Researcher: The target is a DUF6303 family protein from Streptomyces.

Target sequence: MNLKAHMSNRADWHLFVVLMKETRWPSHDWPDGTSIPTPAERVRVLADLGYEIEPGAEWSWIEGEPIEDWDAPVLLMASVSVRPIESGDER

Starting nanobody, numbered sequentially: QVQLQESGGGLVQAGESLRLSCAASGGTFSSYYMGWFRQAPGKEREFVASISSSGRTRYAMDFVKGRFTISRDNSKNTLYLQMNSLKPEDTAVYYCAALDGGIATTRDEFYFYWGQGTQVTVSS

Predicted structure:
Amino acid sequence: MNLKAHMSNRADWHLFVVLMKETRWPSHDWPDGTSIPTPAERVRVLADLGYEIEPGAEWSWIEGEPIEDWDAPVLLMASVSVRPIESGDER
Amino acid sequence: QVQLQESGGGLVQAGESLRLSCAASGGTFSSYYMGWFRQAPGKEREFVASISSSGRTRYAMDFVKGRFTISRDNSKNTLYLQMNSLKPEDTAVYYCAALDGGIATTRDEFYFYWGQGTQVTVSS
């Protein structure tokens, strides 16, 4: 399973899980003024959406290129491999 | 939230051309960084070409240089891939992808809007 979760600060911080076959994706929006979500908060939010970070996976970060307004806040995006939390019949 | 839909795929003979289209809805197309990716059976998805909101382009050097041209028409909310001199190794499902502008990348893990794909099959 090669699912990805993305997190970005375009507008307010938000996170979503990409489901290539769907047009609606599990997502979470943080309130106005929230700083970069902590690693623990990201894990909690993913779990609430039914996902967990793949063992050994690390967040990849990229920042936006400078644009005409050098005083504007930096655009940040992050991506990590995730997998569904097993919720089916178990043992 | 943006929805992307590819079209224009099909079966063609080697040496022929195809033009793929990707219609975008539900967002501000003109601000997006757009890309094309492809995935052949049994292979990993690979970068083909990308274009910024201002029209700067990037191409995968090994496979597409000189044969493929990416373009966009912001008035029609449509991304294009012109594929000339097609070869059997170009056979794949082609995906249109987008991310919010201000970032340029060939790394598929940062594209978060994806189409369903269109099949291109090139027979020898």
């Amino acid at each position: 399973m090669n699912l990805k979760a993305h997190m970005s600060n375009r507008a307010d911080w938000h996170l979503f899980v990409v489901l290539m076959k769907e047009t609606r994706w599990p997502s979470h929006d943080w309130p106005d003024g929230t700083s970069i979500p902590t690693p623990a908060e990201r894990v909690r939010v993913l779990a609430d959406l039914g996902y967990e970070i793949e063992p050994g996976a690390e967040w990849s970060w990229i920042e936006g290129e400078p644009i005409e307004d050098w005083d504007a806040p930096v655009l940040l995006m992050a991506s990590v491999s995730v997998r569904p939390i097993e919720s089916g019949d178990e043992r | 939230q943006v929805q992307l839909q590819e079209s224009g795929g099909g079966l063609v003979q080697a040496g022929e051309s195809l033009r793929l289209s990707c219609a975008a809805s539900g967002g501000t197309f003109s601000s997006y960084y757009m890309g094309w990716f492809r995935q052949a059976p049994g292979k990993e998805r690979e970068f083909v070409a990308s274009i910024s909101s201002s029209g700067r382009t990037r191409y995968a050097m090994d496979f597409v240089k000189g044969r493929f041209t990416i373009s966009r028409d912001n008035s029609k909310n449509t991304l294009y891939l012109q594929m000339n001199s097609l070869k059997p190794e170009d056979t794949a499902v082609y995906y249109c992808a987008a991310l919010d502008g201000g970032i340029a990348t060939t790394r598929d893990e940062f594209y978060f809007y994806w189409g369903q794909g269109t099949q291109v099959t090139v027979s020898s």

Modeller: All the structures and binding effects here are computed predictions, not measurements.

Researcher: Is the nanobody's L99S/D100F variant a weaker or stronger partner for the target?

Modeller: Weaker, by prediction. Both positions are in CDR3. L99 has no steady contact, but D100 forms a salt bridge with target R10, which phenylalanine cannot do. The variant has no reliable pose. The lost charge is a plausible cause, though L99S may contribute.

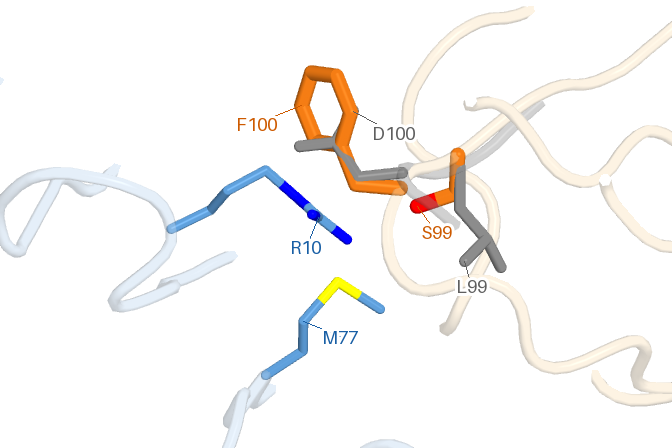
L99S/D100F overlaid on the earlier pose near target R10 and M77, with old side chains gray, new ones orange and target residues blue. Here and below, any dashes link polar atoms that lie close in one sampled model; the text follows the consensus of the predictions, so the two can differ.

Researcher: What does Y111E do to binding strength?

Modeller: Predicted strength decreases. Y111 in CDR3 only grazes target H6, yet with glutamate the binding mode becomes uncertain. So light a contact doesn't explain the loss.

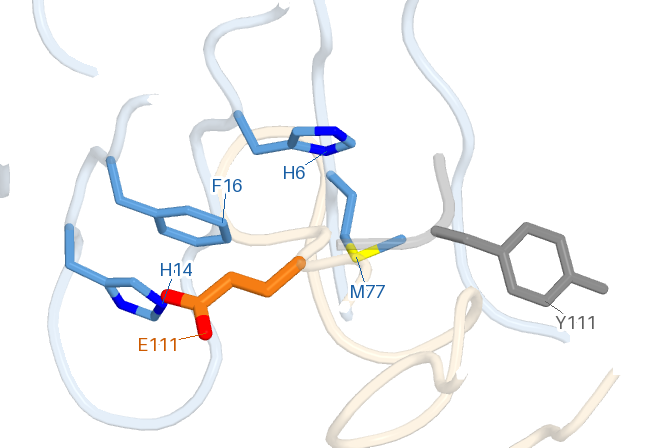
Y111E overlaid on the earlier pose near target H6, H14, F16 and M77.

Researcher: Is S53W/F112I predicted to improve on the starting design?

Modeller: Yes, greatly, and it becomes the working design. In CDR3, I112 keeps the old phenylalanine's contacts with target H6, F16 and W25 but gives up M77, while binder Y113 gains target M20. Position 53, in CDR2, has no steady contact before or after. A smaller, branched side chain may fit the aromatic patch better, but neither mutation is tested alone.

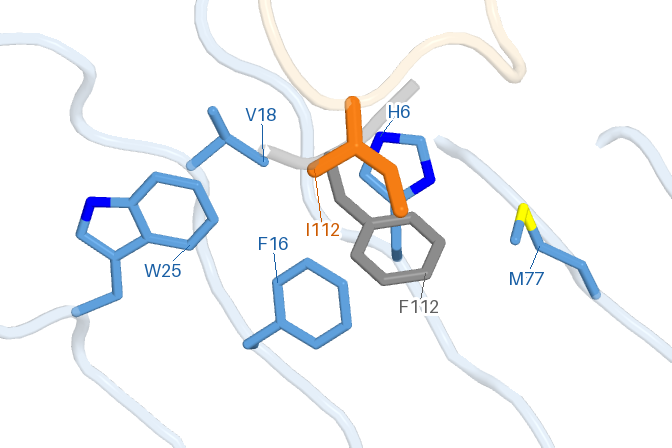
F112I beside target H6, F16, V18, W25 and M77.

Researcher: Does G102F/T105S reduce binding?

Modeller: Yes, sharply, in the prediction. In CDR3, F102 keeps the backbone hydrogen bond to target E65 and adds contact with I67 and L75. However, S105 lacks threonine's methyl group and only brushes target I62, and binder G101 loses its backbone hydrogen bond to target R10. Those losses may outweigh the added hydrophobic contact.

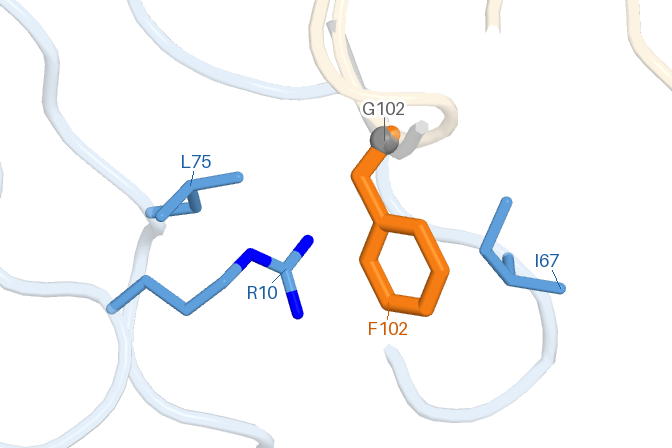
G102F with target R10, I67 and L75.

Researcher: Is F110M/Y111H a weaker or stronger partner?

Modeller: Much weaker, the prediction suggests, with no dependable pose. F110 in CDR3 lies against the target's strand residues S60, W61, I62, M77, A78 and S79. Flexible methionine may not replace a flat ring there, although the change at 111, beside target H6, could also matter.

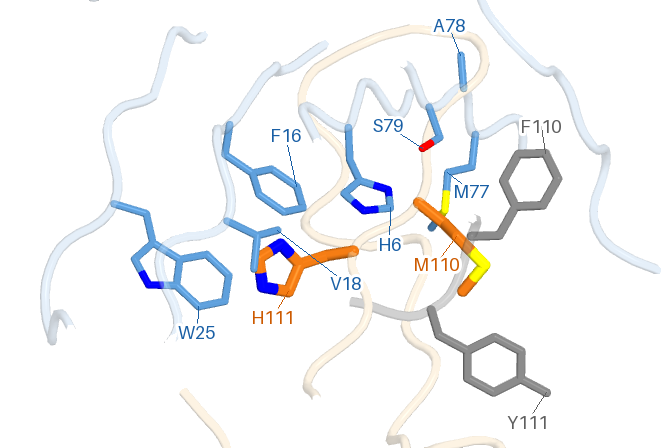
F110M/Y111H overlaid on the earlier pose near target H6, F16, M77 and S79.

Researcher: How does R58S/Y113G affect binding strength?

Modeller: Computed strength falls steeply, and the nanobody's placement becomes unclear. R58 in CDR2 only skims target E65, whereas Y113 in CDR3 rests against target M20 and W25. Glycine removes that side chain and loosens the backbone, making it the likelier culprit.

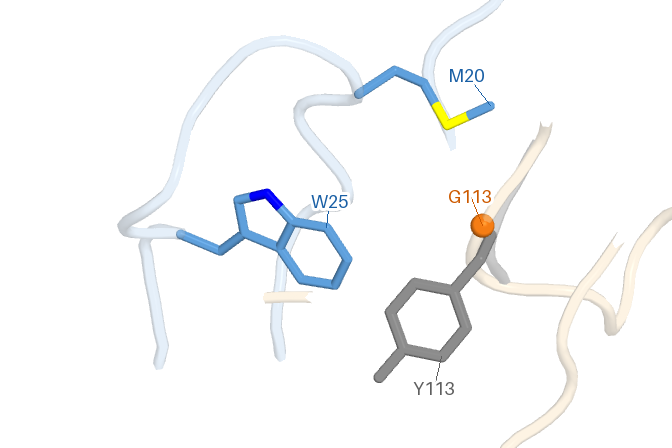
Y113G with target M20 and W25.

Researcher: Would F110V improve on the working design?

Modeller: No, it's a large predicted step backward, without a trustworthy pose. This mutation isolates position 110. Valine is hydrophobic but probably too short to span the target surface from S60 and I62 across to M77 and S79.

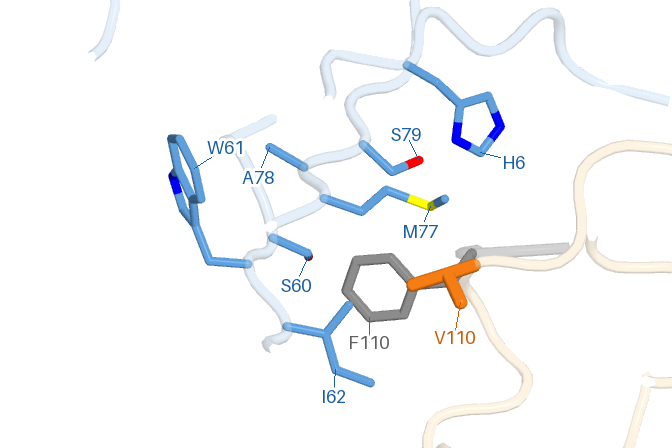
F110V overlaid on the earlier pose near target S60, I62, M77 and S79.

Researcher: Does W53I/I112L reduce binding?

Modeller: Yes, the predicted reduction is large. I53 makes only glancing contact with target I67. L112 keeps target H6 and F16 but loses W25, and binder Y113 loses target M20. Leucine branches farther from the backbone than isoleucine, so shape may matter, but removing the binder's tryptophan could count too.

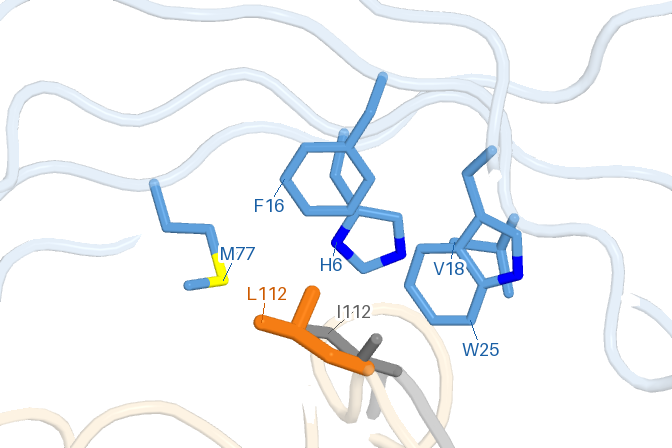
I112L beside target H6, F16, V18, W25 and M77.

Researcher: Is E109L/F110Q a weaker or stronger partner?

Modeller: Far weaker, as modelled, and no clear pose emerges. E109 in CDR3 sits against target S79 and makes a backbone hydrogen bond to it. Leucine could in principle keep that bond, so I suspect the polar glutamine replacing the F110 ring more.

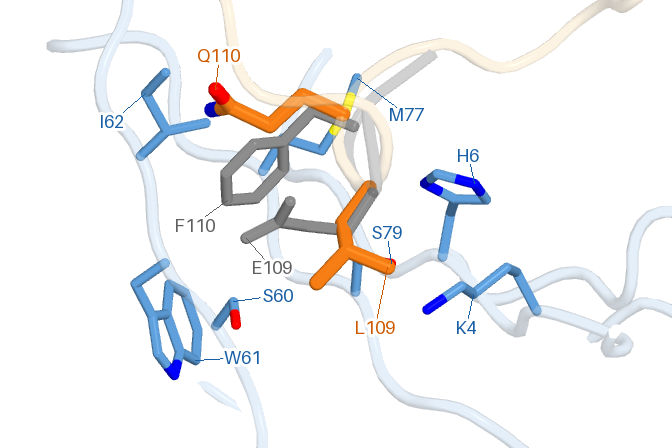
E109L/F110Q overlaid on the earlier pose near target K4, S60, I62, M77 and S79.

Researcher: What is the impact of F110V/I112Y?

Modeller: Predicted binding strength drops heavily, again with an uncertain pose. A ring at 112, where isoleucine meets target H6, F16 and W25, doesn't make up for the one removed at 110. F110V does similar damage alone, so this says little about tyrosine itself.

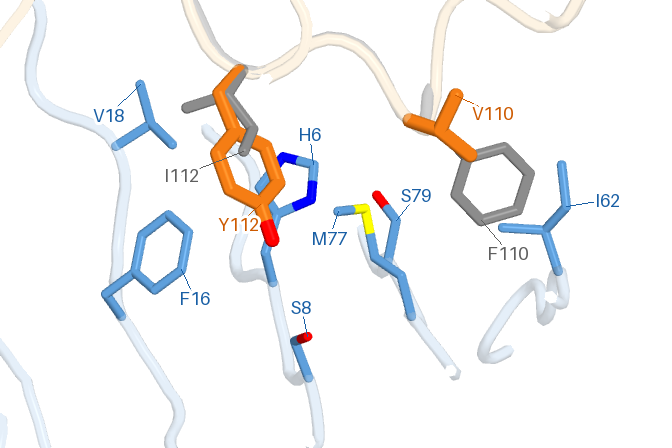
F110V/I112Y overlaid on the earlier pose near target H6, F16, I62 and M77.

Researcher: Is G101F/F110Y an improvement on the working design?

Modeller: No, it's computed to be a major setback, with no convincing pose. G101 in CDR3 makes the backbone hydrogen bond to target R10, and a ring there might disturb the loop. Tyrosine keeps the ring at 110 but adds a hydroxyl that may not fit near target I62 and M77. Either could be responsible.

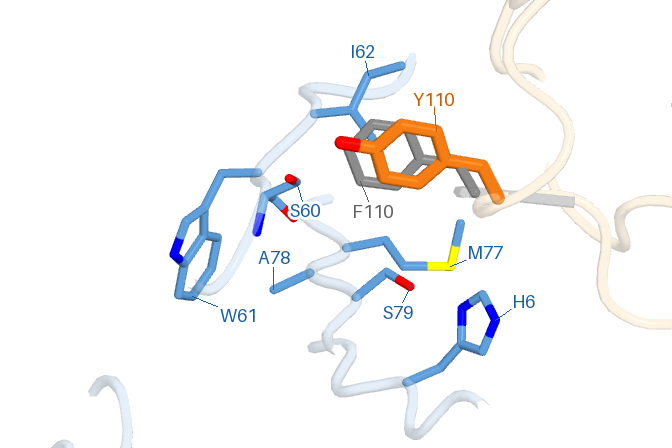
F110Y with target S60, W61, I62, M77 and S79.

Researcher: Does G101W/E109Q reduce binding?

Modeller: Yes, it's predicted to. Both backbone hydrogen bonds survive, W101 now leans against target R10, and Q109 adds a hydrogen bond to target S60. Against that, Q109 loses its charge and its packing with target S79, and binder Y113 loses target M20. The contacts don't settle which matters.

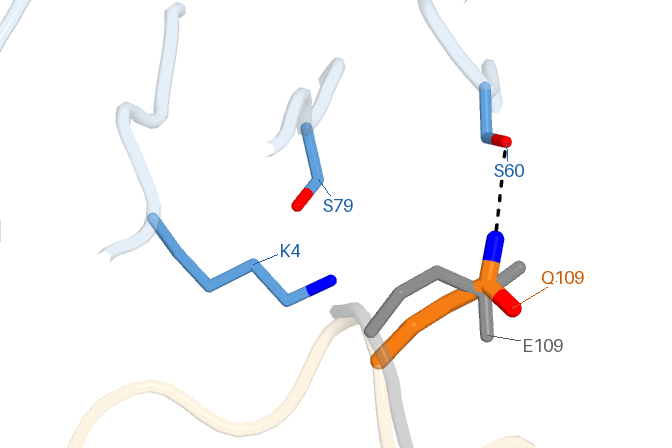
E109Q with target K4, S60 and S79.

Researcher: Is L99E a weaker or stronger partner?

Modeller: Much weaker, according to the prediction, and the pose is unresolved. In the working design, L99 just reaches target M77. A charge may be costly beside that nonpolar side chain, or leucine may support CDR3 itself.

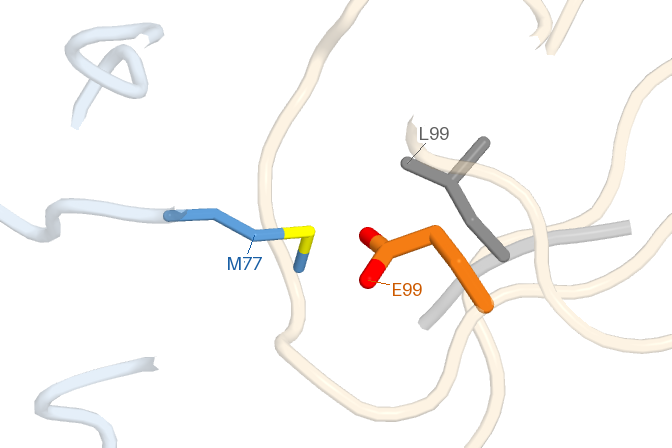
L99E with target M77.

Researcher: What does G102D/Y113R do to binding strength?

Modeller: It decreases greatly in the model. D102 loses the backbone hydrogen bond to target E65 and only grazes L75, while binder G101 loses its bond to target R10. R113 keeps target W25 but not M20. New contacts elsewhere, including binder R56 with target I67, apparently don't compensate. Glycine may allow a backbone shape that aspartate resists, though the two mutations aren't separated.

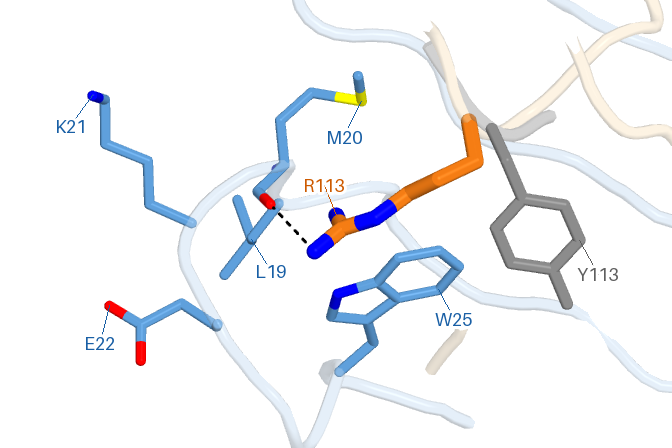
Y113R with target M20, K21, E22 and W25.

Researcher: Would I103F improve on the working design?

Modeller: Yes, it's a predicted improvement and is carried forward. In CDR3, F103 keeps isoleucine's contacts with target I62, L75 and M77 and extends to E63, G64 and L76. The broader ring seems to cover this largely hydrophobic surface more fully. Binder A104 also gains target E65, and D100 settles against target R10, although G101 loses its hydrogen bond there.

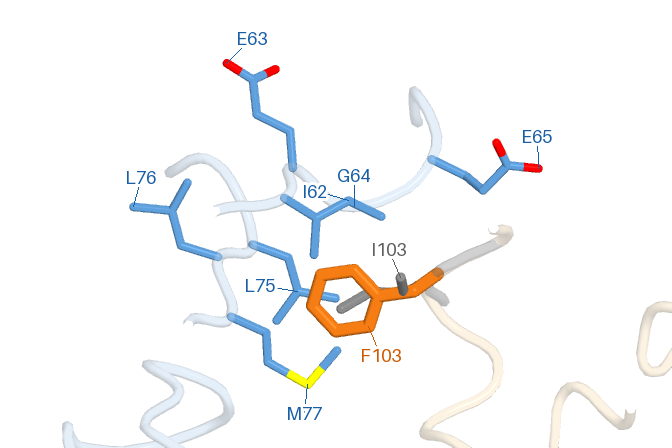
I103F with target I62, E63, G64, L75, L76 and M77.

Researcher: Does Y113I reduce binding?

Modeller: Yes, predicted binding weakens. In the new working design, Y113 lies against target W25, whereas isoleucine makes only faint contact with W25 and M20. Tyrosine's reach and flat face probably suit that tryptophan better.

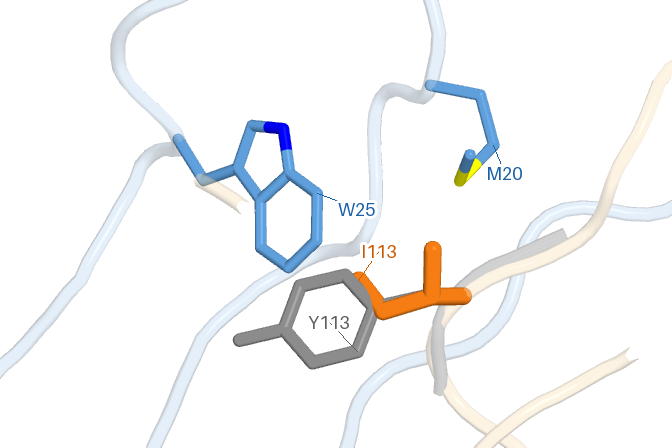
Y113I with target M20 and W25.

Researcher: Is R56Y/F103W a weaker or stronger partner?

Modeller: Weaker, the model suggests. R56 in CDR2 forms a salt bridge with target E65, while tyrosine has no steady contact. W103 keeps most of phenylalanine's contacts, losing target E63 but reaching S8 and R10. The missing salt bridge may be the cost, or tryptophan may be too bulky.

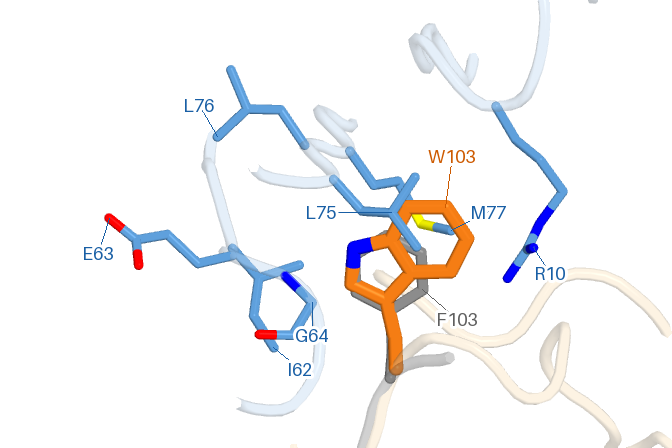
F103W with target R10, I62, G64, L75 and M77.

Researcher: How does F110T/Y111V affect binding strength?

Modeller: It's predicted to fall sharply, leaving no reliable pose. Threonine is about as short as valine and more polar, so it probably cannot cover target I62, M77 and their neighbours. Y111V also removes the ring near target H6.

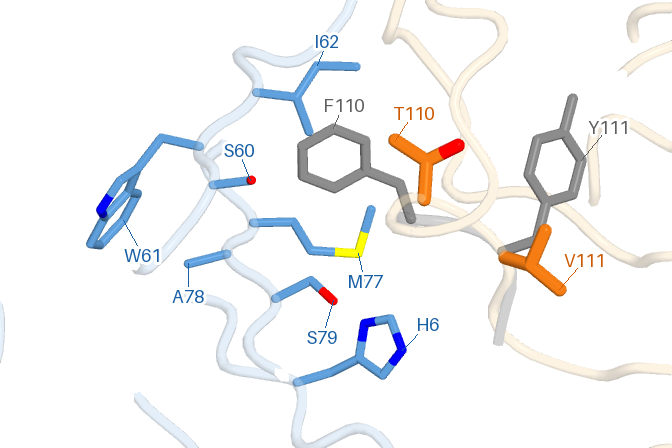
F110T/Y111V overlaid on the earlier pose near target H6, S60, I62, M77 and S79.

Researcher: Which design is best overall?

Modeller: S53W/I103F/F112I, which is predicted to be far better than the start and has a confidently modelled interface.

Final sequence: QVQLQESGGGLVQAGESLRLSCAASGGTFSSYYMGWFRQAPGKEREFVASISWSGRTRYAMDFVKGRFTISRDNSKNTLYLQMNSLKPEDTAVYYCAALDGGFATTRDEFYIYWGQGTQVTVSS

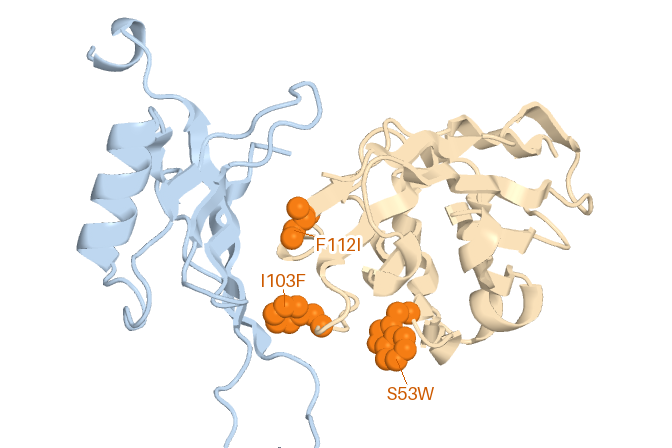
The final complex, with the target pale blue, the binder pale orange and side chains that differ from the start as orange spheres.

Researcher: What does this target want from a binder?

Modeller: The predictions favor hydrophobic CDR3 side chains of particular shapes. Phenylalanines at binder 103 and 110 cover the strand surface around target I62 and M77, and every design replacing F110 fares far worse. Target H6, F16 and W25 appear to suit isoleucine at binder 112, with the caveat that its gain comes together with S53W. Tyrosine at binder 113 is favored against target W25.

Around that core, the best model has salt bridges from binder D100 to target R10 and from binder R56 to target E65. Binder G102 and E109 make backbone hydrogen bonds to target E65 and S79 respectively, and binder T105 meets target I62.

The predictions argue against shrinking 110 or 113 and against glutamate at 99 or 111, even though those last two positions hardly meet the target. Designs that replace G101, G102 or a salt-bridging residue also fare worse, though always alongside a second mutation, and some do so despite gaining contacts.